The target is a MoaD/ThiS family protein from a Deltaproteobacteria bacterium: MWRSSWPTMTRSRKVKVKIKFFAGLRKFSPDGDGFGELSIEDDSTVADILKALKVPPEKPSIILINGVHGDRDSSINDGDTISVFPPVAGG

The starting design is a 67-residue minibinder: DFSAEDNELLDELAEAADEKFEEEYDKSGEGDDSTGDAFLAILRKVADETDDDRTRRVYRKFARILA

This is the structural model for those sequences.
Amino acid sequence: MWRSSWPTMTRSRKVKVKIKFFAGLRKFSPDGDGFGELSIEDDSTVADILKALKVPPEKPSIILINGVHGDRDSSINDGDTISVFPPVAGG
Amino acid sequence: DFSAEDNELLDELAEAADEKFEEEYDKSGEGDDSTGDAFLAILRKVADETDDDRTRRVYRKFARILA
Repeated sequence: MWRSSWPTMTRSRKVKVKIKFFAGLRKFSPDGDGFGELSIEDDSTVADILKALKVPPEKPSIILINGVHGDRDSSINDGDTISVFPPVAGG
Repeated sequence: DFSAEDNELLDELAEAADEKFEEEYDKSGEGDDSTGDAFLAILRKVADETDDDRTRRVYRKFARILA
């Protein structure tokens, strides 16, 4: 029934997130400069962001969301800052 | 977890360390484990130069997450 009075399924909600890649990961940012912004669907995870930026899915990375330790399965919200760091081998 | 002030300080520390990392490394790394060790070492130096207890605490929490 595509003739409903209110189109409810024709528009996806987008959010903007700030992306920060640190150290040797800068090349994966939207501009290759380390930091950038990305518009993505509001039901996206960090993994979806990394895929859109062509980060290899098995590349080990440490993820902070607004300064809080997260992971690839973490959900995102409009205005979030996602910071991605290389892992430490251990001390 | 970090407070809002701690998150701002973490951002400042990370960006300062990243600037020094860029100056010291020739973009040859691919973000592997050795790159993470180098970044953490620079982060510690930046935090120590600040000589501030809050900055030191934020560094310690951050280092545990990266390790």

The site combines a hydrophobic patch (target F22, A23, I62, L64, F85 and V88) with the positive charges of target K20 and R26. The binder's first helix pairs acidic side chains with those charges, and all three of its helices touch the patch. All effects on binding here are predicted from computed structures, and none has been measured.

## Candidate 1: position 66

L to E at position 66, in helix 3, is expected to hurt badly. The leucine rests against target I62 and F85, whereas the glutamate version cannot be placed reliably. Burying a charge among hydrophobic residues is the likely problem.

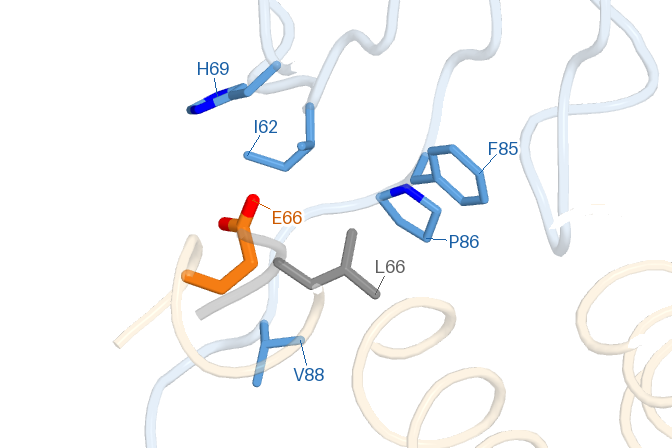
L (gray) to E (orange) at position 66, overlaid on the earlier pose, with target I62, F85 and V88 in blue. The close-ups each come from a single predicted structure, whose polar contacts are dashed; the text counts only contacts that most of the models share.

## Candidate 2: position 14

A to L at position 14, in helix 1, makes binding more likely, by the model. Both residues touch target F22 and F85, but the larger leucine probably fills the space beside these rings better. This becomes the best design so far.

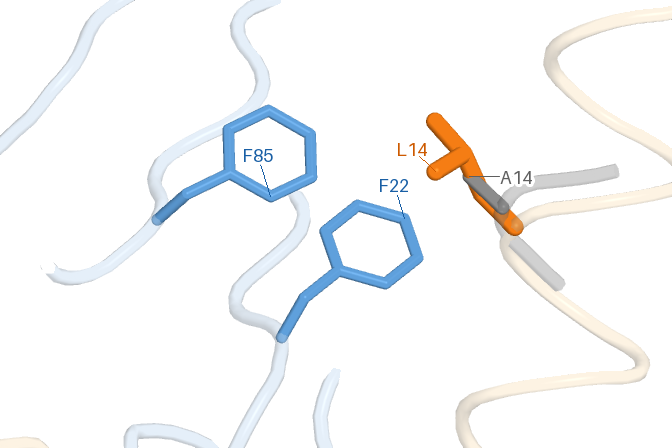
A to L at position 14, beside target F22 and F85.

## Candidate 3: positions 14, 37, 65 and 66

Together, L to V at position 14, D to S at 37, I to V at 65 and L to Y at 66 are expected to hurt. Both valines keep the existing partners. In helix 2, S37 loses the hydrogen bond to target A89, while Y66 trades contact with target F85 for a hydrogen bond to the target's P86 backbone. No single change can be blamed.

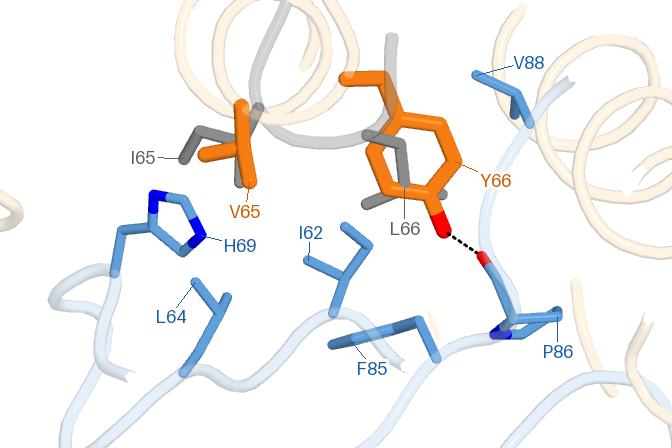
L to Y at position 66 and I to V at 65, near target I62, L64 and P86.

## Candidate 4: positions 1, 22 and 62

With D to S at position 1, E to Y at 22 and F to W at 62, predicted binding is much less likely. The terminal residue stays peripheral. Y22, in helix 1, hydrogen-bonds to the backbone of target A23 but gives up the salt bridge to target R26. W62, in helix 3, still meets target L64 and F85. Lost charge pairing or added bulk could be responsible.

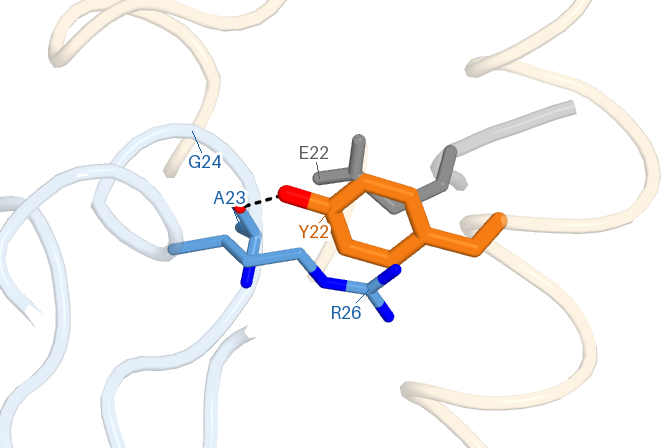
E to Y at position 22, beside target A23 and R26.

## Candidate 5: positions 7, 31 and 65

Changing N to Q at position 7, G to V at 31 and I to Y at 65 is expected to hurt. Q7 engages target N66 and G67, and Y65 keeps its predecessor's partners. V31 reaches target G24, L25 and P86, but its loop loses hydrogen bonds to target K27 and K59, perhaps because valine is less flexible than glycine.

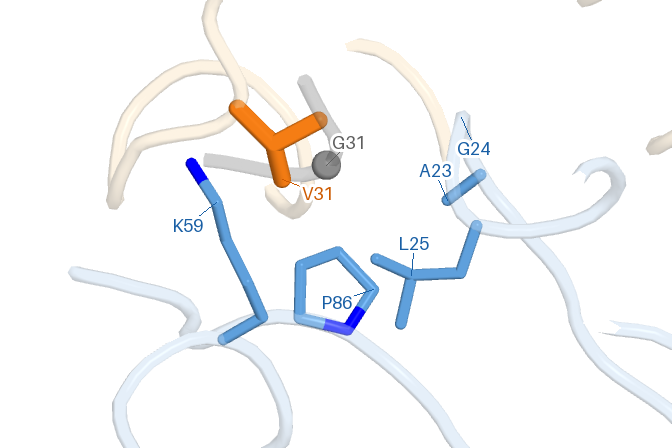
G to V at position 31, near target G24, L25, K59 and P86.

## Candidate 6: positions 2, 18, 62 and 66

A candidate with F to V at position 2, D to E at 18, F to Y at 62 and L to I at 66 is less likely to bind, by the model. Each change sheds something: V2 leaves target G67, E18 loses the salt bridge to target R26, Y62 leaves target L64 and F85, and I66 retains only target V88.

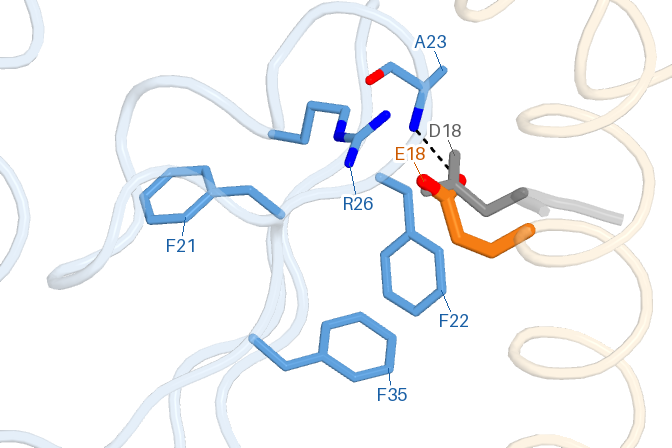
D to E at position 18, beside target F22, A23 and R26.

## Candidate 7: position 66

L to M at position 66 is expected to make little difference. Methionine, also hydrophobic, covers target I62, F85 and V88 as leucine does. The best design so far keeps L66.

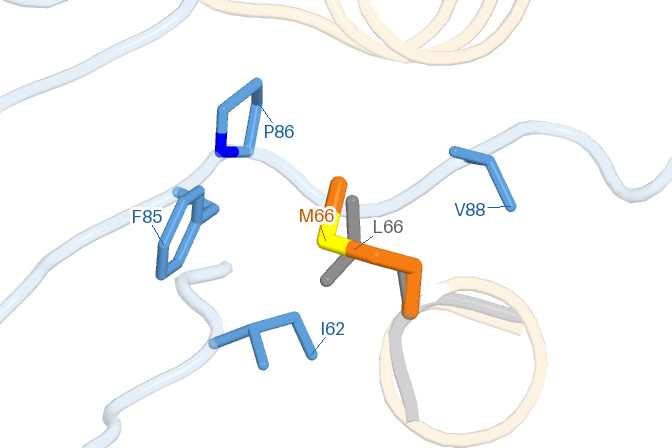
L to M at position 66, beside target I62, F85 and V88.

## Candidate 8: positions 33, 36 and 39

D to W at position 33, G to Y at 36 and F to S at 39 are together expected to hurt severely. Beforehand, loop residue D33 touches target V88 and A89, while in helix 2 G36 lies near target P86 and F39 covers target F22, A23 and F85. Afterward, no dependable complex emerges, possibly because of crowding or the missing F39 ring.

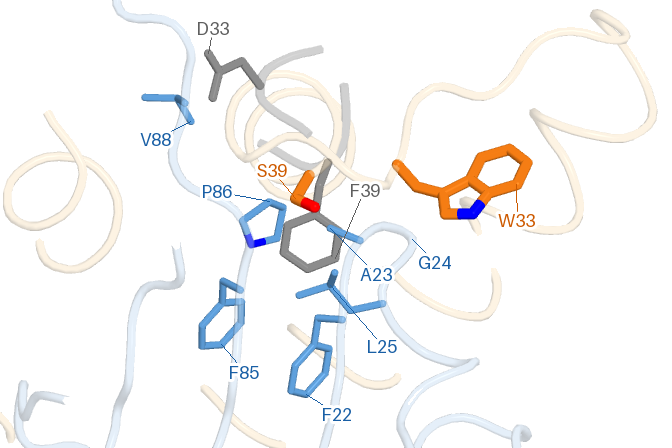
D to W at position 33 and F to S at 39, overlaid on the earlier pose near target F22, F85 and V88.

## Candidate 9: positions 7, 43, 65 and 66

Combining N to L at position 7, L to A at 43, I to Q at 65 and L to M at 66 is expected to help. L7, in helix 1, settles against target N66, and position 43 stays off the interface. Q65 keeps the old contacts, adding target V68 and a hydrogen bond to the target's H69 backbone. M66 exchanges target V88 for target L64. Methionine alone is neutral, so the gain probably involves the other changes. All four carry forward.

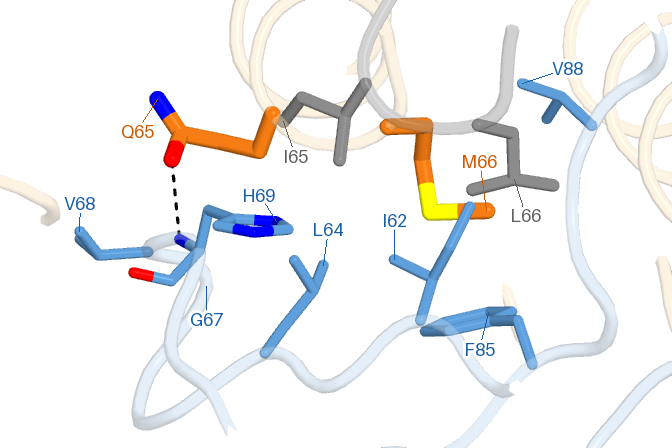
L to M at position 66 and I to Q at 65, near target I62, L64, V68 and H69.

## Candidate 10: position 21

F to V at position 21, in helix 1, leaves the design less likely to bind, by the model. Valine still touches target A23, though its smaller surface may support the interface less well.

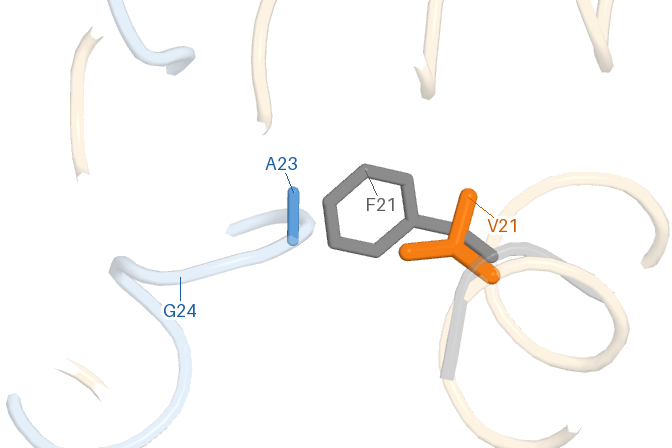
F to V at position 21, beside target A23 and G24.

## Candidate 11: positions 14, 21 and 32

L to A at position 14, F to Y at 21 and D to P at 32 are expected to hurt greatly as a set. A14 no longer reaches target F85, Y21 leaves target A23, and loop residue P32 has no lasting target contact. The result fits the earlier single changes favoring binder L14 and F21.

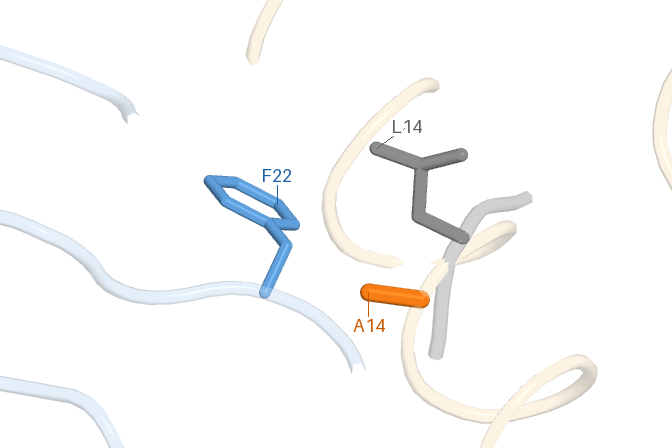
L to A at position 14 beside target F22, with the old binder overlaid on the new pose.

## Candidate 12: positions 18, 36 and 39

After D to E at position 18, G to Y at 36 and F to Y at 39, modeled binding is far less likely. The binder has no trustworthy placement, so its new contacts are unknown. Both D18 and F39 sit against target F22 and A23, where extra length or a hydroxyl may fit poorly. Y36 could also crowd the interface.

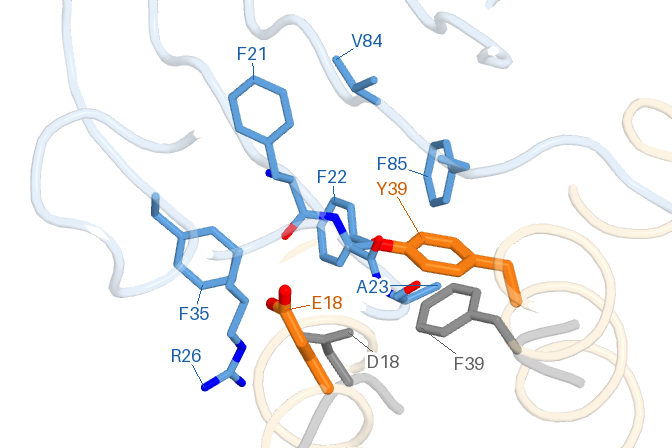
F to Y at position 39 and D to E at 18, overlaid on the earlier pose near target F22, R26 and F85.

## Candidate 13: position 39

On its own, F to I at position 39 is expected to hurt badly. Without the ring against target F22, A23 and F85, the model finds no convincing arrangement. Isoleucine is hydrophobic too, which suggests that size and shape matter here.

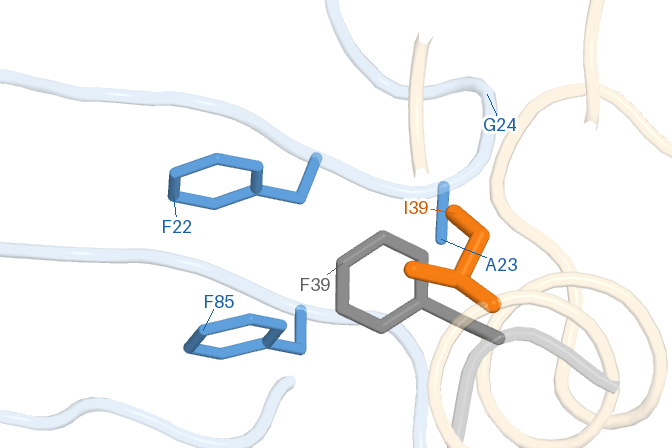
F to I at position 39, overlaid on the earlier pose beside target F22, A23 and F85.

## Candidate 14: position 19

E to D at position 19, in helix 1, leaves predicted binding about as likely as before. Aspartate forms a salt bridge with target R26, which glutamate only grazes here, yet brings no evident gain. E19 stays.

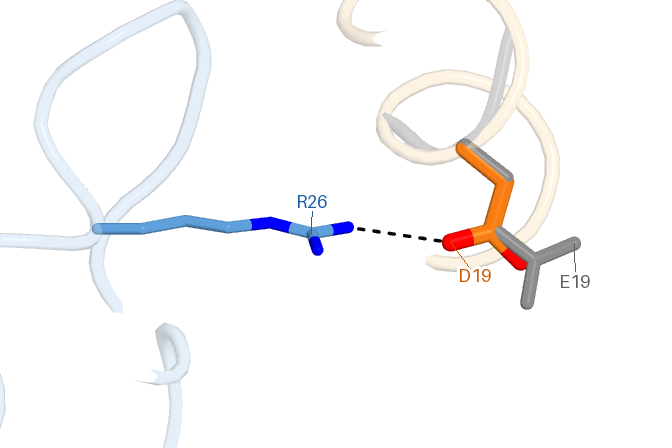
E to D at position 19, beside target R26.

## Candidate 15: position 7

L to H at position 7 is expected to hurt. Histidine keeps the contact with target N66 and adds a hydrogen bond to its backbone, so the local contacts do not explain the decline.

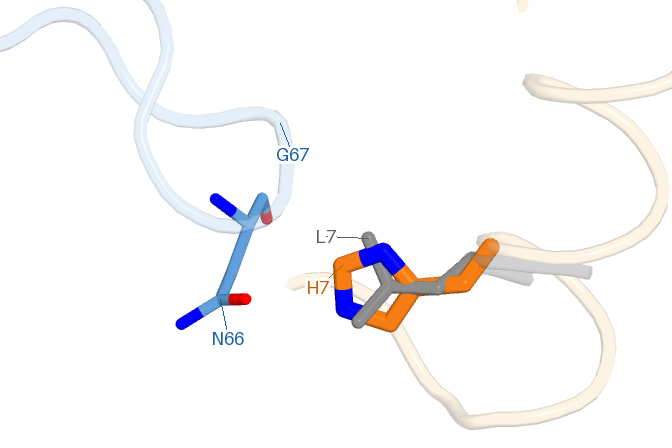
L to H at position 7, beside target N66 and G67.

## Candidate 16: positions 35, 50 and 67

T to A at position 35, T to I at 50 and A to Q at 67 make binding more likely, by the model, and are kept. In helix 2, A35 only brushes target P86, which threonine rests against. Positions 50 and 67 have no stable target contact before or after. The contacts leave this gain unexplained.

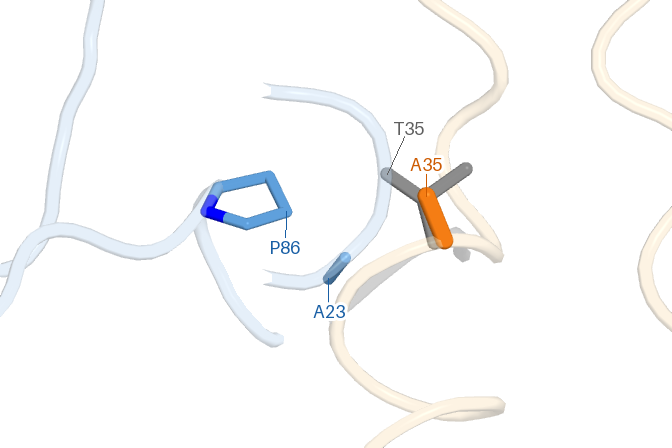
T to A at position 35, near target A23 and P86.

## What the target wants

Candidate 16 is the best overall, and by the model is far more likely to bind than the start: DFSAEDLELLDELLEAADEKFEEEYDKSGEGDDSAGDAFLAIARKVADEIDDDRTRRVYRKFARQMQ

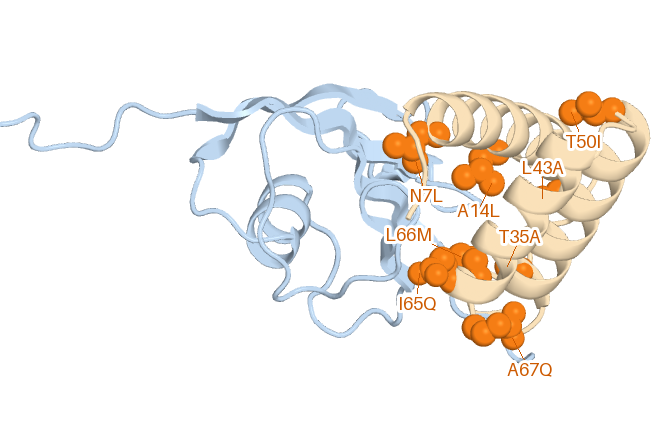
The final complex, with the target pale blue, the binder pale orange and changed side chains as orange spheres.

The predictions favor hydrophobic cover for target F22, A23 and F85, most clearly from binder F39, with L14 and F21 alongside. Binder F62 and a leucine or methionine at 66 extend that cover over target I62, L64 and V88. Around it, the best design pairs acidic D11 and E15 with target K20, and D18 and E19 with target R26. Binder L7 and Q65 meet the target loop from N66 to H69, although their gain over the starting residues appears only in a combined change.

The predictions argue against glutamate at 66, isoleucine at 39, histidine at 7 and smaller side chains at 14 or 21. Bulk at 36, replacing binder F62 and losing salt bridges to target R26 also look unfavorable, but are seen only alongside other changes.